# Shaping a minibinder against 8-oxo-dGTP diphosphatase

The starting design was a helical minibinder of 86 residues that lay against a charged stretch of helix, strand and loop on 8-oxo-dGTP diphosphatase. All structures and binding changes described here are computational predictions, not laboratory observations.

Target sequence: MQDPEKAHYVVATGIIVKDGKFLIAKRSEKEKRWPGRWTVPGGKLEKKDYVNRKTDTPGGQWYNVFEDLLRREVMEEVGIEIKNIKYLTSLSFLREDGIPTIVISLFADYDSGEITLNDELTEYCWVSLDEARDYDLIDGIYEELEMLDKHLKGEHIGEWKSGTKVKS

Starting design: SKPEEELRAAIEAMIALLREKSAGDPDAQENLDNAQKALDRYNYDVVMNLLLYVAHKNAEDVRAKFRPLYPQFRKVRSAGLLSKPQ

Modelled complex:
Amino acid sequence: MQDPEKAHYVVATGIIVKDGKFLIAKRSEKEKRWPGRWTVPGGKLEKKDYVNRKTDTPGGQWYNVFEDLLRREVMEEVGIEIKNIKYLTSLSFLREDGIPTIVISLFADYDSGEITLNDELTEYCWVSLDEARDYDLIDGIYEELEMLDKHLKGEHIGEWKSGTKVKS
Amino acid sequence: SKPEEELRAAIEAMIALLREKSAGDPDAQENLDNAQKALDRYNYDVVMNLLLYVAHKNAEDVRAKFRPLYPQFRKVRSAGLLSKPQ
């Protein structure tokens, strides 16, 4: 990497919606990060995800890179097709080696196909927001589901906020 | 290996179908040319990504034919049966 202050790994994740419910999946116990925890599909962007197809412009640009990445990761991990891919939120974190990562959290509608999990995932479930409380989700994902649930009910998505405080 | 030969035959058939279904789309034809070149070099990750990209722009009858190819690819890859890319 040329400049550790500027270079980031880039990740896309996606909350897939079907009939008002959200797809969550359990990471294999063999995974290095968050073994056995529940997550949404996603993966790291690599140059090979776009450089081998024809550019979209004469100037050498590829558009829809995150949408294409999510579509591929969803097909790879859970074997279904999605549509209407949209931005939900974003976050960053530092890896143990200190390299920063940007995560683009997207959402999409289920389109077609039957769930077939790859080796990285061991279980899946379609859950309502309330049902999601019962799962050991990776930090921040529940609040992303909250954001999306409000949007599906006609409210503005807004920005990510830490967990809902239910006092009394 | 026989699972790799079967996968390659399925990929060739999918490329042919996508060429037919995308006949009026020169960008799709170029991407399918690139998929064939990648296949000839055993670069399966590139092949599958290009096929997914072209297929998703097609109608459900075409996408439904592509969809089973991805788990087949995953299974053969996980078994260690794919030749290394060149």

The binder's helix 2 ran along the target's N52–K54 loop. Helix 3 reached from that loop to the target helix carrying D68, R71, R72 and M75. Helix 4 faced target M75, E76, E81 and the stretch from D111 to N118, largely through a row of arginines. Each mutant was built on the current lead, the best design up to that point, and compared with it.

## The target helix and its neighboring loop

Y70T scored below the starting design. On binder helix 4, the tyrosine had rested against both M75 and E76 of the target, whereas threonine reached only M75. The smaller side chain probably covered too little of this surface, and Y70 stayed.

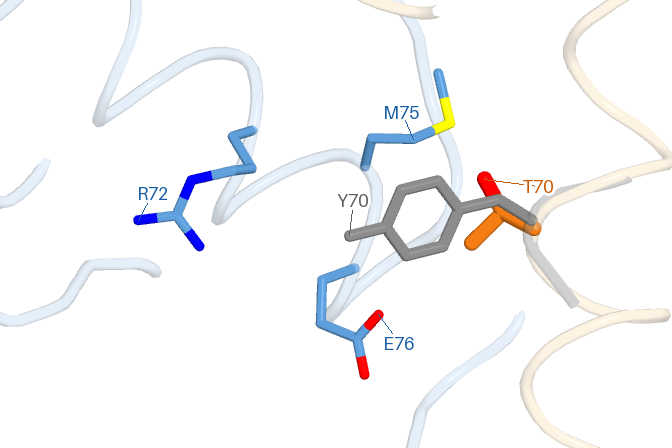
Y70T beside target R72, M75 and E76, with the old side chain in gray, the new one in orange and target residues in blue. Dashes in these pictures mark polar contacts in a single prediction; the description keeps to bonds found in a majority of the models.

E30W+Y53F scored above the starting design and became the current lead. On helix 2, E30 had touched only target K54, but tryptophan lay against R53 as well, a plausible fit between a broad ring and long, positively charged side chains. On helix 3, phenylalanine gave up the tyrosine's hydrogen bond to target R53 while still packing with R53 and D68. Elsewhere, binder E60 lost its hydrogen bond to target S112, and binder R67 left target M75. The new packing may have outweighed these losses, though neither substitution was tested alone.

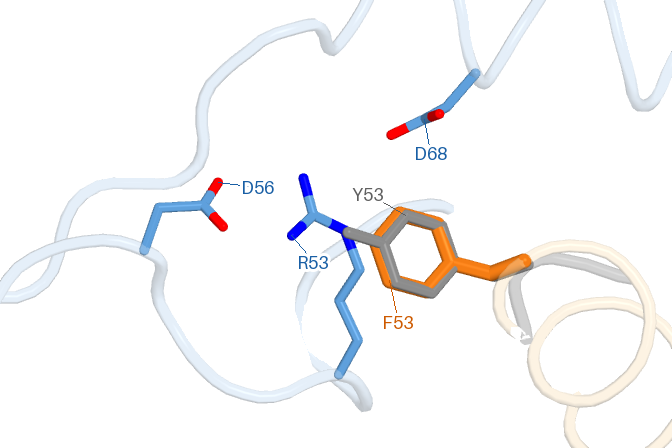
Y53F with target R53, D56 and D68.

F53E+H56S fell far below the current lead. Glutamate still touched target R53 but put a negative charge beside target D68, where the ring had packed. Further along helix 3, histidine had leaned on target R71 and hydrogen-bonded to it, while serine hardly reached it. Both repulsion and lost contact could have contributed.

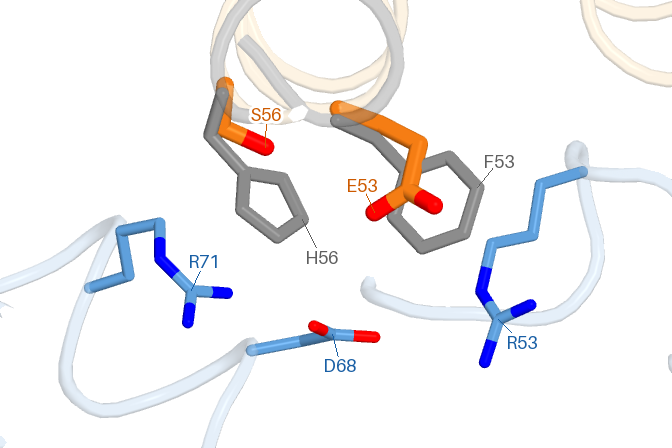
F53E+H56S with target R53, D68 and R71.

With D27L, the design scored below the lead. Leucine kept this helix 2 position in contact with target K54 but could not reproduce the aspartate's salt bridge, suggesting that the charge was worth more here than extra hydrophobic surface.

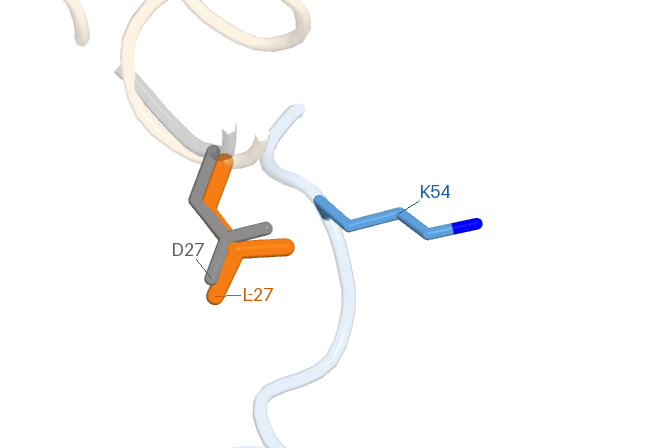
D27L next to target K54.

## The arginines of helix 4

R63E landed far below the current lead. Arginine had formed salt bridges with E81 and D111, two acidic residues on the target's strands. A negative charge would be expected to repel both, but the mutant could not be placed reliably on the target, so its contacts remain uncertain.

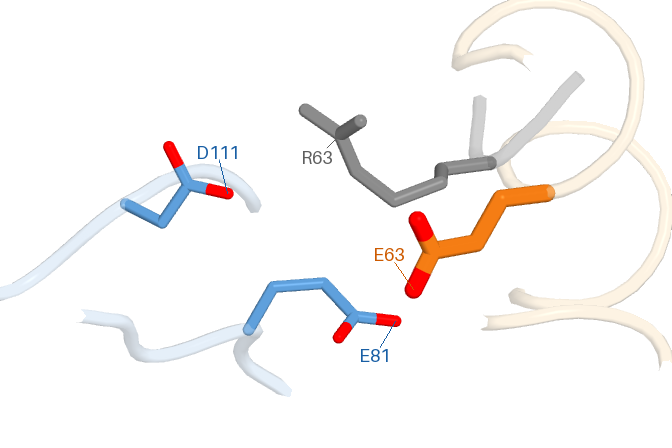
R63E with target E81 and D111.

R63D came in below the lead. Aspartate lost both salt bridges and sat near the like charges of target E81 and D111. New hydrogen bonds, from binder Y70 to target E76 and from binder R74 to the backbone of target L117, apparently did not compensate. Together, the two mutants suggested that this acidic patch prefers a positive partner.

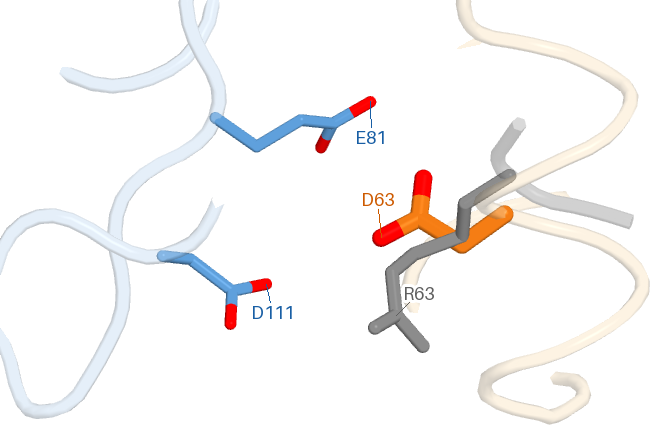
R63D facing target E81 and D111.

W30E+R67L+R74W scored far below the current lead. Glutamate at position 30 traded contact with target R53 for a salt bridge to K54. Leucine at 67 touched target M75 and E81 but lacked the arginine's salt bridge to E81 and hydrogen bond to S112. Tryptophan at 74 kept contact only with target N118, losing the hydrogen bonds to E76 and T116. The loss of polar links is a likely explanation, though the three effects cannot be separated.

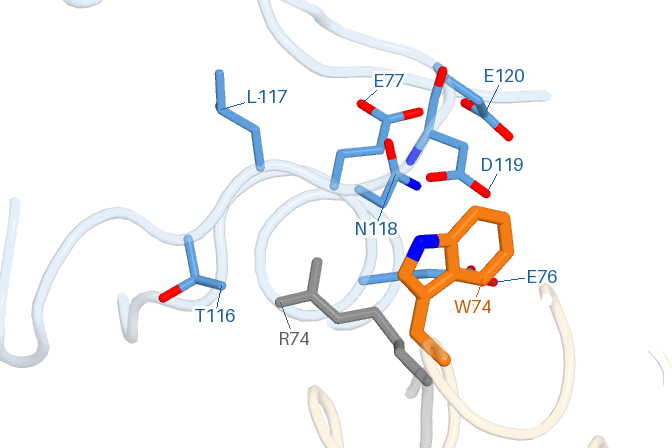
R74W among target E76, E77, T116, L117, N118, D119 and E120.

## Around helices 1, 2 and 3

R41K+N43D+N58Q scored above the current lead, and all three substitutions were carried forward. Position 41 lies in binder helix 2 and the others in loops, and none made a lasting contact with the target before or after. Binder R67 gained packing against target E81, but the contacts do not clearly explain the improvement.

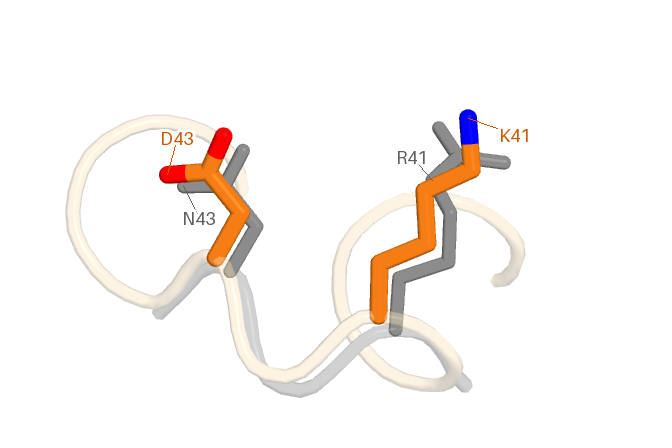
R41K+N43D, with no target residue near enough to draw.

W30D+N49E ended up below the new lead. Both acids found salt bridges, D30 with target K54 and E49, on helix 3, with target R53. However, the tryptophan's packing across those two residues disappeared, as did a hydrogen bond from binder S78 to target D119. Pairing charges with this loop may be a poor exchange for covering it with a ring.

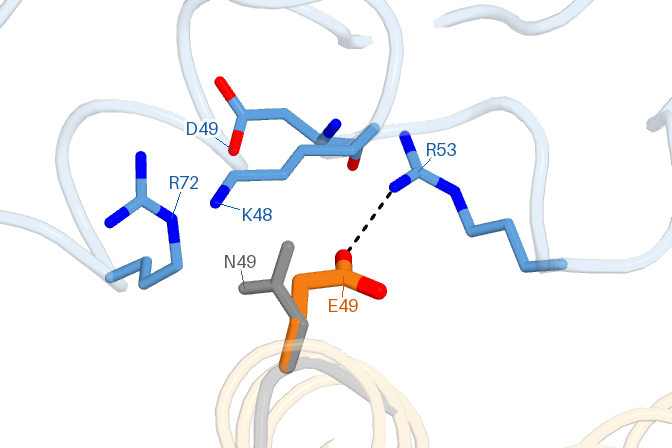
N49E with target K48, D49, R53 and R72.

E20S scored about level with the current lead and was not kept. Neither side chain at this helix 1 position engaged the target consistently, which fits the lack of change.

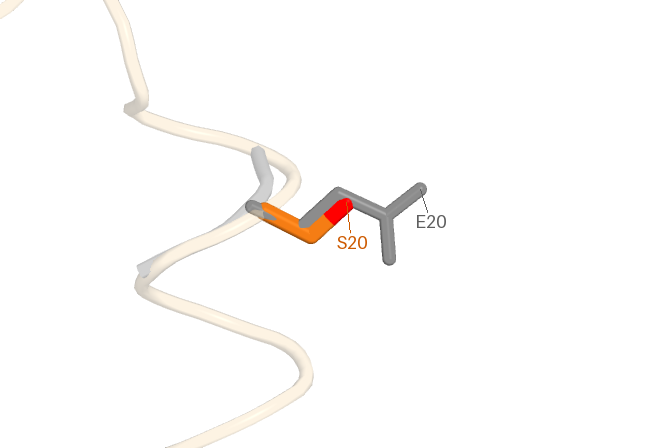
E20S, with no target residue within drawing distance.

## From target D68 to T116

L52W+R67Y dropped far below the lead. On helix 3, leucine had nestled against target R71, R72 and M75, while tryptophan touched D68 in place of M75. Binder H56 lost its hold on target R71 and binder N49 left target R72, hinting that the larger ring disturbed its neighbors. Tyrosine at 67 reached target M75 and hydrogen-bonded to E81, but gave up the salt bridge and the contacts with S112 and G113. Either substitution could have been costly.

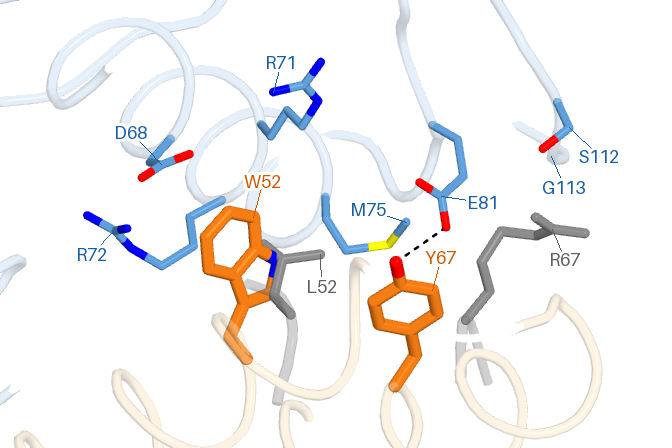
L52W+R67Y with target D68, R71, R72, M75, E81, S112 and G113.

P71R rose above the current lead and replaced it. Proline, in binder helix 4, had only grazed target T116, whereas the long arginine packed against it. Nearby, binder F66 and R67 gained contact with target M75, and binder Y70 formed a hydrogen bond to target E76. Besides adding reach, removing a proline may have let the helix settle more closely on the target.

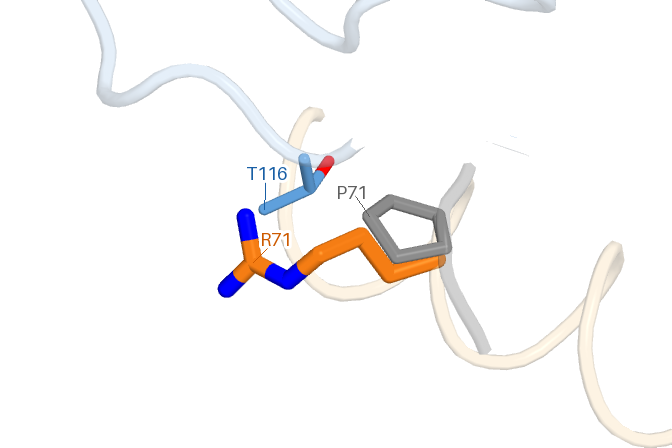
P71R beside target T116.

## Along the faces of helices 3 and 4

L50Y scored far below this lead. Leucine on helix 3 had touched both N52 and R53 of the target. Tyrosine added a hydrogen bond to the N52 backbone but lost R53, and binder D27 and N31 lost their contacts with the same loop. The bulkier side chain may have wedged helix 2 away.

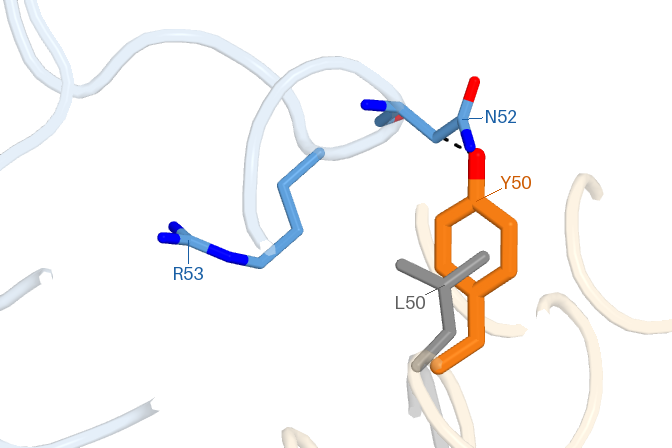
L50Y with target N52 and R53.

F53E, this time on its own, came out below the current lead. Glutamate again kept contact with target R53 while bringing a like charge close to D68, which supports a preference for a neutral ring here. The steeper fall of F53E+H56S hints that the histidine mattered too, although that mutant was built on an earlier lead.

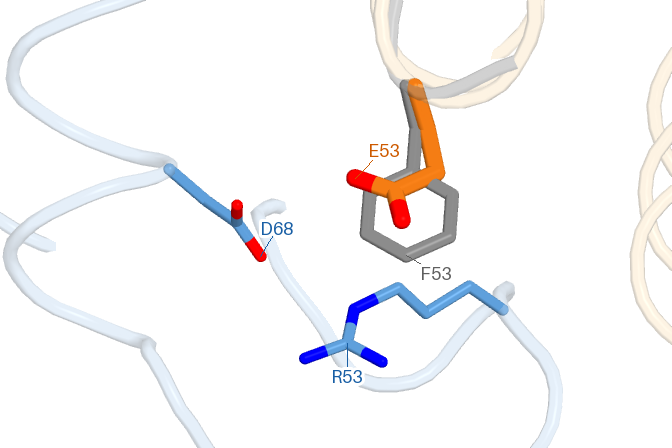
F53E next to target R53 and D68.

Y70I+R77K put the design far below the lead. Isoleucine, like threonine earlier, touched target M75 but not E76, and lysine failed to maintain the arginine's salt bridge to E76 despite carrying the same charge. Binder F66 also slipped off target M75. Taking two partners from target E76 at once probably loosened this part of helix 4.

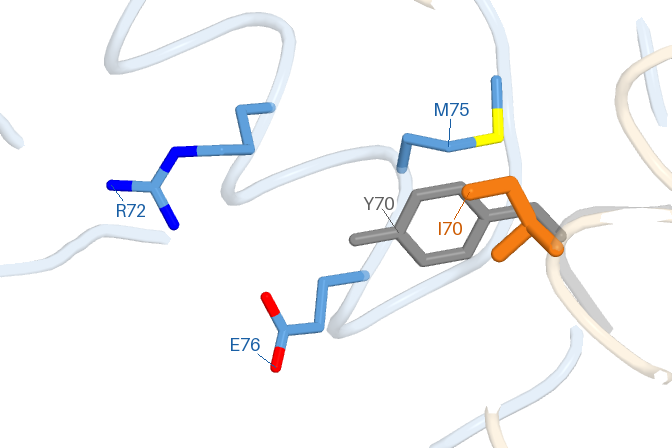
Y70I with target R72, M75 and E76.

D45N+F53P scored far below the current lead. Neutral asparagine lost the salt bridge to target K48, and proline kept none of the ring's contacts with target R53 and D68. Binder D27 and N31 also let go of the target loop. Proline may have distorted helix 3, but its share of the decline was not isolated.

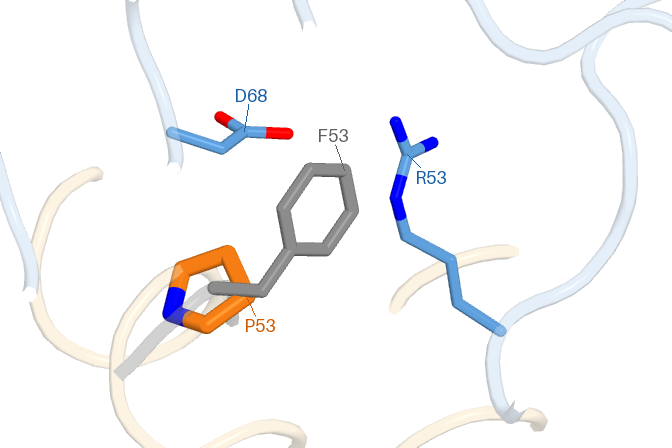
F53P with target R53 and D68.

## The whole interface

The best design was the lead that emerged with P71R. It carried E30W+R41K+N43D+Y53F+N58Q+P71R, scored far above the starting design and had a confidently predicted interface.

Final design: SKPEEELRAAIEAMIALLREKSAGDPDAQWNLDNAQKALDKYDYDVVMNLLLFVAHKQAEDVRAKFRPLYRQFRKVRSAGLLSKPQ

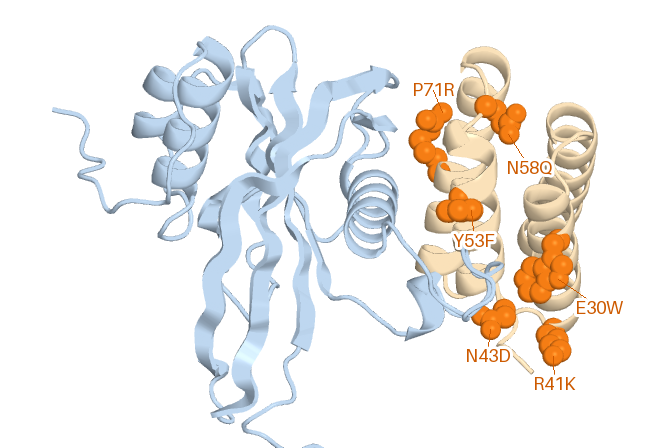
The final complex, with the target in pale blue, the binder in pale orange and side chains that differ from the start as orange spheres.

At the target's N52–K54 loop, the predictions favor an acid at binder position 27 and a compact hydrophobic leucine at 50, with tryptophan at 30 supported only by combined substitutions. Beside target R53 and D68, they favor a neutral aromatic ring at binder position 53. Binder D45, L52 and H56 also seem worth keeping, though none was changed alone.

On binder helix 4, the predictions favor arginine at 63 opposite target E81 and D111, tyrosine at 70 across target M75 and E76, and arginine at 71 against target T116. Combined substitutions also support the binder's arginines at 67, 74 and 77. The things to avoid are acids at binder positions 53 and 63, smaller side chains at 70, a bulky ring at 50 and probably at 52, and proline within the contacting helices.